# A minibinder against a ribbon-helix-helix protein

The surface this binder covers is a mostly helical patch of alanine, leucine, valine and aromatic side chains, bordered by charged residues and the target's C-terminal tail. The target is a ribbon-helix-helix domain-containing protein from Alphaproteobacteria, and the binder is a 92-residue minibinder that meets it with two helices.

Target sequence: MTGTIVKRSIEIAGHRTSISLEDAFWAALKDIAAIEGKTLRALIAEIDSSRGGTNLSSAIRLRVLAHYRHP

Starting binder: EEEEEEEEEEEEEEEEERRLKRFMDVHSVAMNTYKRAKENGNEDEAAEIFREEAREALSSAEKYLERVKDPELRKALKEFIKALREFLKEIS

Co-folded model of the target and the binder:
């Protein structure tokens, strides 16, 4: 069973942004936000502001993978 | 060997196990996403970046296997390592 991609809307800096992610990545992103002591919205805003030309959902996946890359 | 209070060691072990479960989960999903993209003829730079991530993930998984004691997690981890090795062979 592959992970199902779910489309979610979130408001960042006064505008709505659509994010398409597998549940595993979304849950992991929420865990990372909690670990860093920030809201999920704040973490996504940080990723959005630093992603350059990369698709936001892809930037989130890369951020999650990097977080768990090492034990 | 570092000695810690027994309660602190249990808490650290539980945190490591939770981190391991998340690690396996997100990397397994990523492998499936790459396989789906490859089947549709969509190999891109993101897939190439994941190839490097898979190599790093295998190294990390082997380090986890040295430390994790729970039999159910060890079994899952060995299966995950096998899947990573097979994946890396397919994309090498």

All structures and binding effects here are computed, not measured. Each design mutates the reference, meaning the best binder so far. Target residues are always marked as the target's, and all others belong to the binder.

## Helix 1 and the hydrophobic patch

What is the expected affinity change for H27→W? An increase. Like the histidine, this helix 1 tryptophan rests on target L65, and it adds a hydrogen bond to the backbone of target Y68. R19 and F23 gain contacts with the target's tail, while S60 loses its hydrogen bond to the backbone of target R69. The larger ring plausibly covers this edge of the patch better. W27 is carried forward.

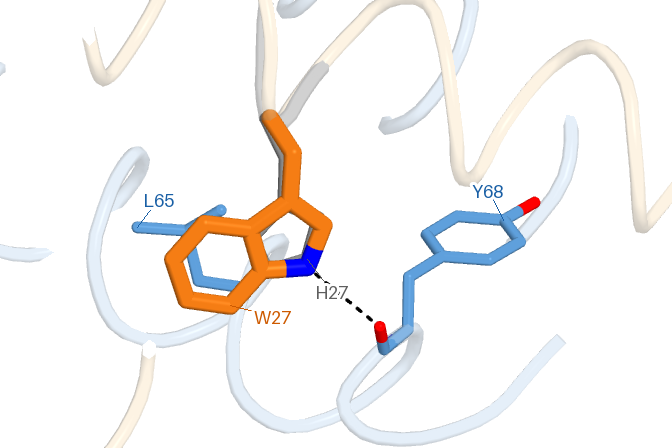
H27→W beside target L65 and Y68, with the old side chain in gray, the new one in orange and target residues in blue. Only one of the repeated predictions is pictured each time, with dashes for its possible hydrogen bonds; a bond that most other predictions lack is treated as absent in the text.

How would R19→K/R22→Y change the interaction? It is predicted to weaken it greatly. In the reference, R19 hydrogen-bonds to target H67 and H70, and R22 forms a salt bridge with target D31. Lysine offers fewer hydrogen bonds and tyrosine has no positive charge, but the variant cannot be placed reliably on the target, and neither mutation can be singled out.

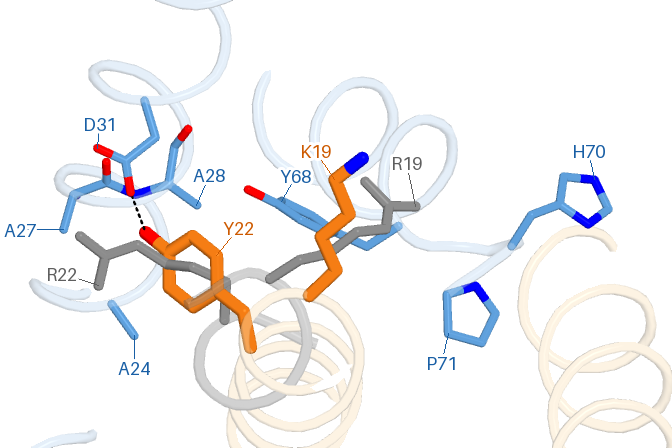
R19→K/R22→Y, with target residues including D31, Y68 and H70.

In what direction, if any, would R19→Q/F23→V move binding? Sharply downward, by prediction. Both original residues touch target Y68 and P71, and F23 also meets target H70. No dependable bound arrangement emerges for the variant. Losing a charged hydrogen-bond donor and a broad ring together may leave too little to hold the tail.

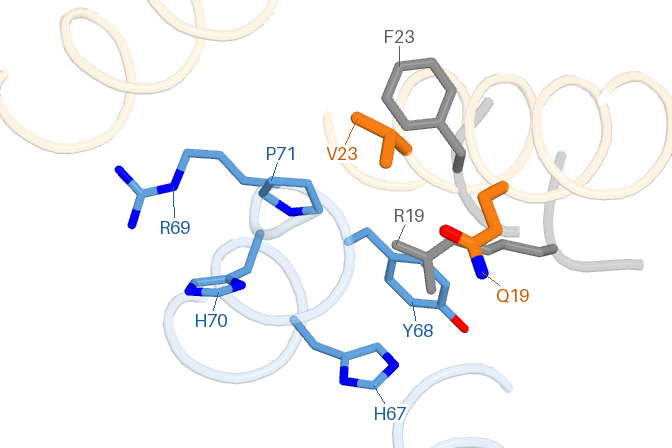
R19→Q/F23→V along the target stretch from H67 to P71.

Would V29→I bind better or worse than the reference? Worse, as modelled. Valine and isoleucine both lie against target G3, E22 and F25, so the contacts do not explain the loss. V29 stays.

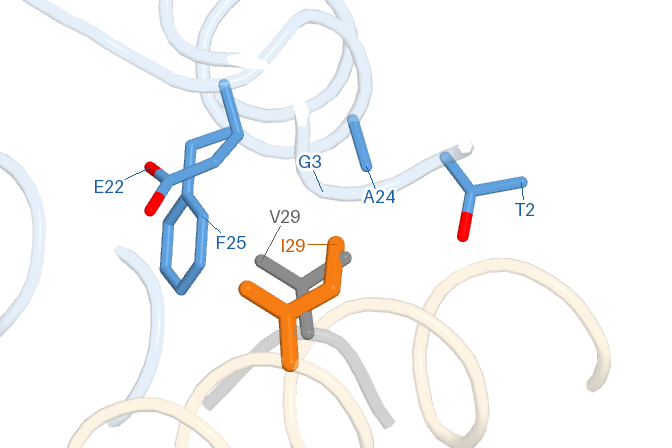
V29→I near target G3, E22 and F25.

## Both helices, from the charged rim to the centre

Does R18→L/A57→E compromise binding? Yes, predicted binding falls steeply. R18 on helix 1 pairs with target D31, which leucine cannot do, while A57 on helix 2 only grazes target R69. Glutamate might seem a natural partner for that arginine, but the variant has no trustworthy pose in which to check. Either mutation could be responsible.

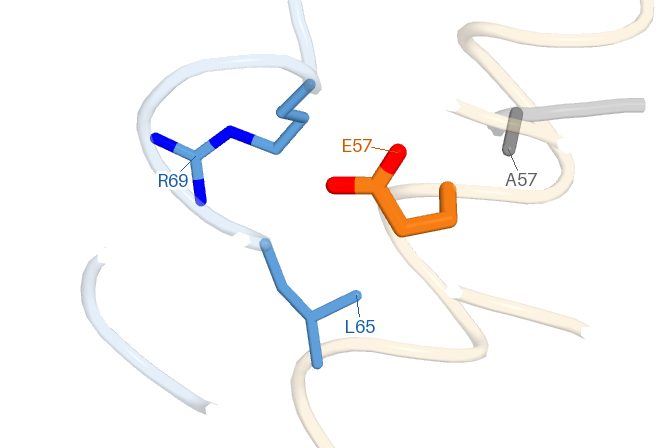
A57→E beside target L65 and R69.

What affinity change is expected for E53→S/Y64→R? None to speak of. On helix 2, position 53 trades a salt bridge with target R69 for a hydrogen bond, and arginine takes over the tyrosine's contact with target P71. Keeping both partners engaged may explain the tie. The reference is unchanged.

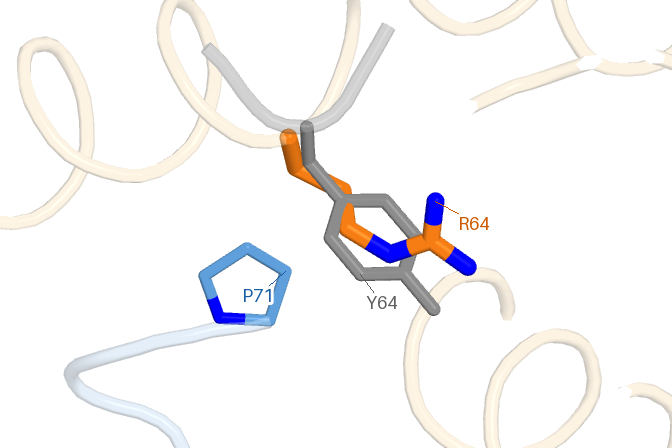
Y64→R next to target P71.

How would V26→L alter the interaction? It would strengthen it, according to the prediction. V26 sits in the middle of the patch, against target F25, V64, L65 and Y68. Leucine gives up target L65, keeps the others and reaches target A24 and A28, so its longer nonpolar side chain probably fills the space better. Among other shifts, R22 gains a hydrogen bond to target Y68, and I49 meets target L62. L26 joins W27 in the reference.

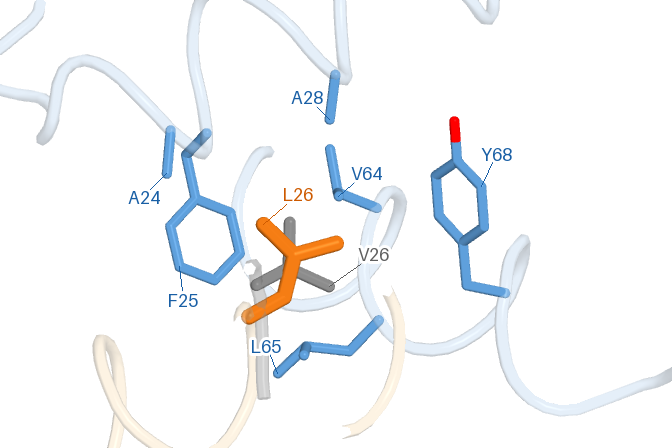
V26→L among target A24, F25, A28, V64, L65 and Y68.

Which way, if any, would A57→D/Y64→R move binding? Upward, as computed. Where alanine scarcely reaches target R69, aspartate lies against it and forms a salt bridge. Position 64 leaves target P71 and just brushes target H70, while Y34 gains hydrogen bonds to target S58 and R61. The new charge pair is an appealing explanation, though this design does not separate the two mutations. Both are carried forward.

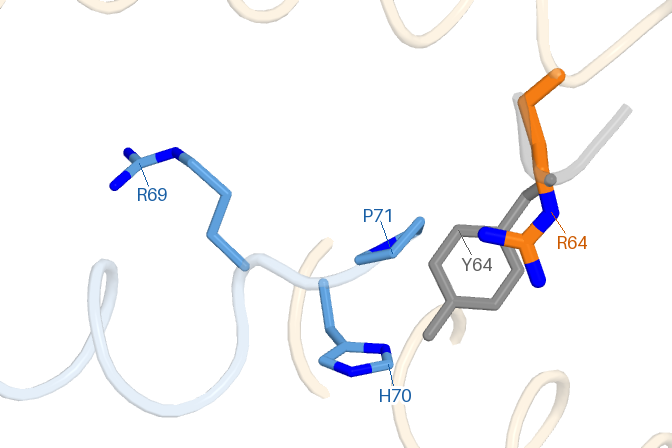
Y64→R with target R69, H70 and P71.

## The margins of the patch

Would E16→M bind better or worse than the reference? Worse, by prediction. E16 on helix 1 has no lasting contact with the target, whereas methionine touches target P71. An added contact is no guarantee of improvement, and the cause of this loss is unclear. E16 stays.

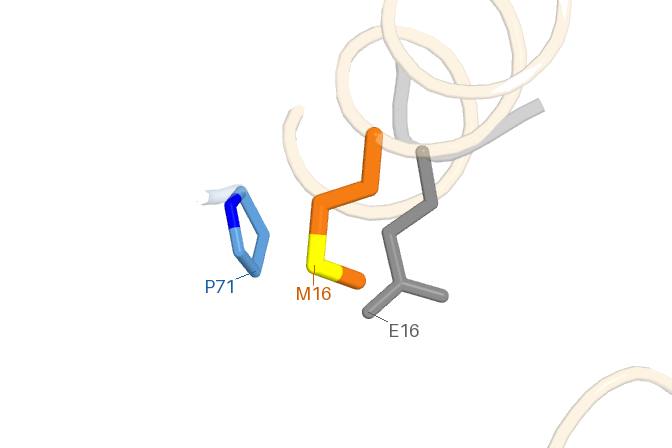
E16→M beside target P71.

Does R22→M/V29→I compromise binding? No, modelled binding is about the same. Methionine still touches target Y68 but lacks the arginine's hydrogen bond to it, its contact with target A28 and its salt bridge with target D31. Isoleucine keeps target E22 and F25 and adds target T2. The salt bridge thus appears dispensable in this setting. Neither mutation is kept.

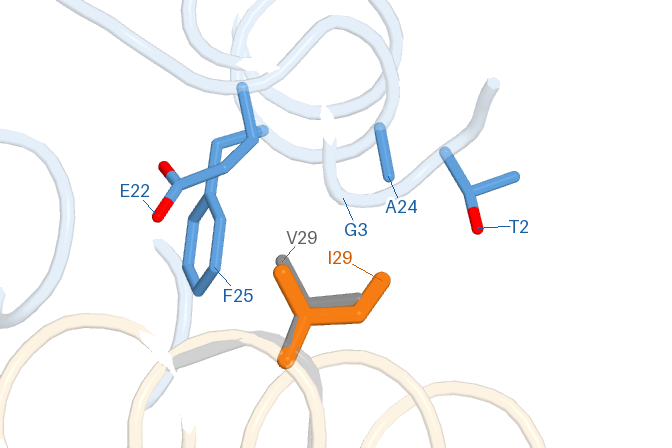
V29→I near target T2, E22 and F25.

What is the expected affinity change for E45→Y? A decrease. E45, early in helix 2, hardly touches target G53. Tyrosine settles against target R61, and T33 gains packing contacts, but Y34 loses its hydrogen bonds to target S58 and R61, as does D44 with target N55. The bulky ring may disturb a polar network worth more than the new packing.

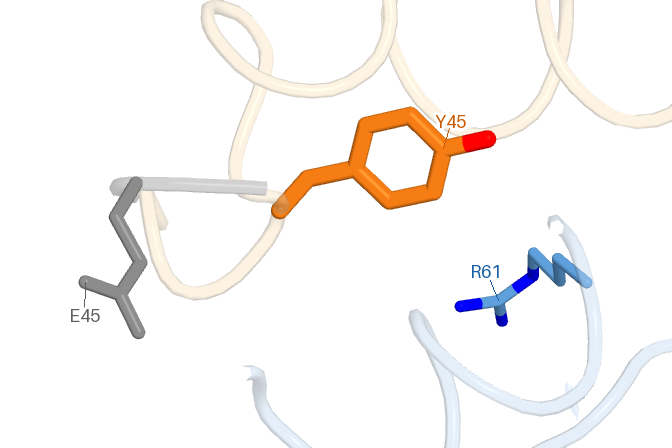
E45→Y at target R61, with the old binder overlaid on the new pose.

How would F50→Y/D57→S change the interaction? By prediction, it likely wouldn't. Tyrosine retains the phenylalanine's contacts with target L62 and L65, though not target R61, and serine gives up the salt bridge to target R69. Y34 loses its hydrogen bonds, while R19 gains bonds to target H67 and H70, perhaps offsetting the losses. The reference stands.

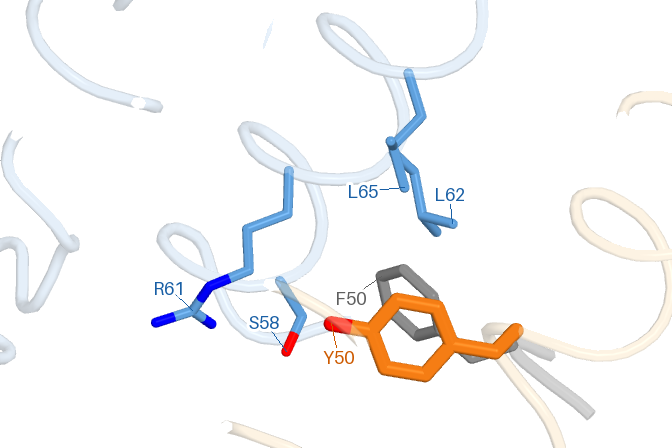
F50→Y among target S58, R61, L62 and L65.

In what direction, if any, would V29→L move binding? Computed binding stays put. Valine touches target E22 and F25, and leucine keeps only the former. That loss may matter little because L26 also covers target F25. V29 is retained.

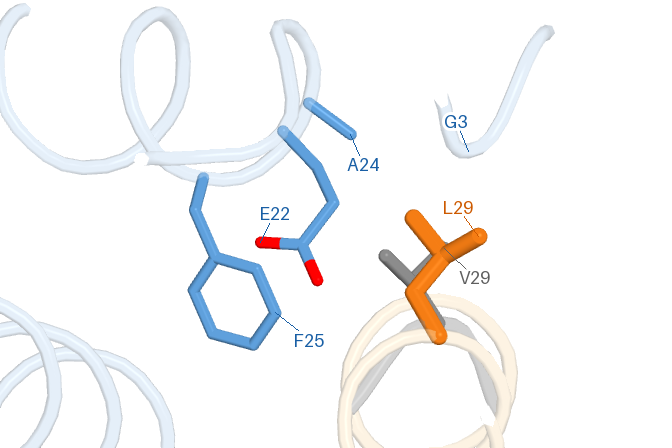
V29→L with target G3, E22, A24 and F25.

## The target's C-terminal tail

Would D57→R bind better or worse than the reference? It is predicted to bind worse. Arginine still lies against target R69, but two positive charges now sit where the salt bridge was. Repulsion is the likely cost, although Y34 also loses its hydrogen bond to target R61. D57 stays.

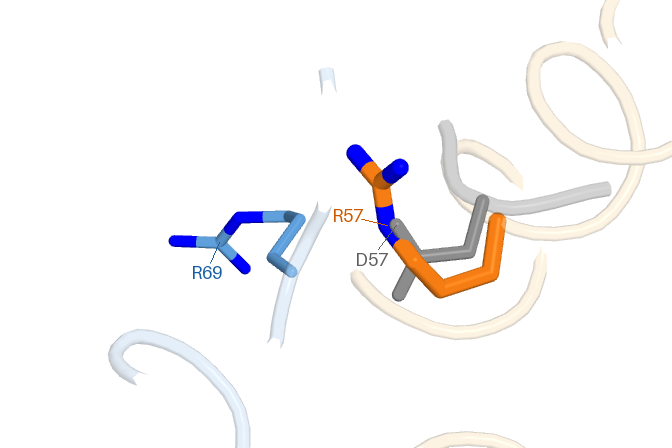
D57→R facing target R69.

Does R19→P/R67→K compromise binding? No, it is expected to remain intact. R19 hydrogen-bonds to the backbone of target H67 and leans on target Y68, whereas proline touches target P71. Neither residue at binder position 67 makes a steady contact, and E45 picks up target T54 and N55. Proline usually strains a helix, so the tie suggests that this reference depends little on R19. Neither mutation is adopted.

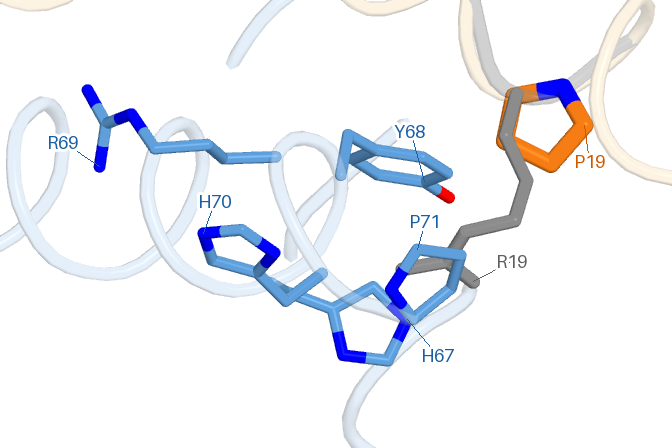
R19→P alongside the target segment from H67 to P71.

What affinity change is expected for E16→R/R36→Q? Essentially none. Arginine reaches target P71, which the glutamate does not, and position 36 loses a glancing contact with target G3. Both helix 1 positions seem peripheral, and the reference remains as it is.

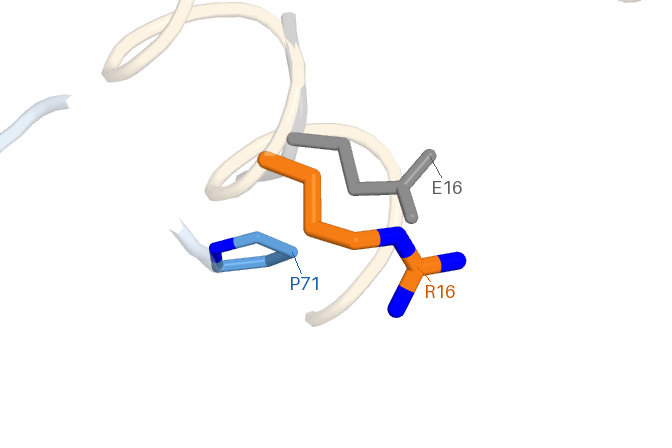
E16→R next to target P71.

## The whole interface

The best design overall carries V26→L/H27→W/A57→D/Y64→R. It is predicted to bind far better than the starting binder, and its interface is modelled with confidence.

Final binder: EEEEEEEEEEEEEEEEERRLKRFMDLWSVAMNTYKRAKENGNEDEAAEIFREEAREDLSSAEKRLERVKDPELRKALKEFIKALREFLKEIS

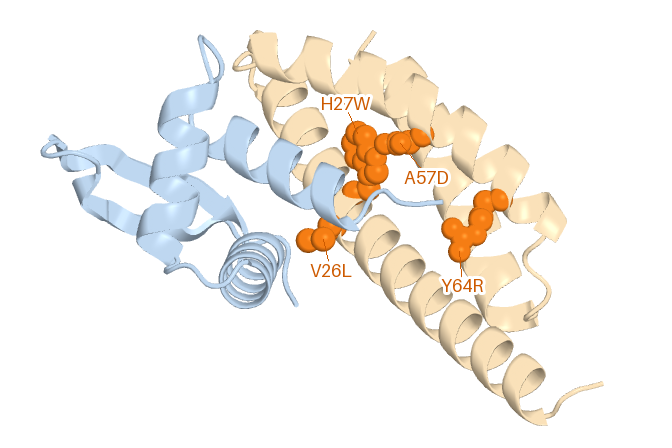
The final complex, with the target in pale blue, the binder in pale orange and side chains that differ from the start as orange spheres.

The predictions favor generous hydrophobic side chains at the centre: leucine at binder position 26, against target A24, F25, A28, V64 and Y68, and tryptophan at binder position 27, over target L65. Each improves predicted binding as a single mutation. F23, I49 and F50 complete the nonpolar face. At binder position 29, extra bulk brings no advantage, since leucine ties with valine and isoleucine alone does worse.

Around this centre, the predictions favor polar partners. E53 and D57 pair with target R69, although serine is tolerated at either position within a double mutation. Y34 hydrogen-bonds to target S58 and R61, T33 to target E22, and D44 to target N55.

They argue against arginine at binder position 57, tyrosine at 45 and methionine at 16. Paired mutations involving R18, R19, R22 or F23 call for caution: they give the largest predicted losses, even though other replacements of R19 and R22 are tolerated in the final design.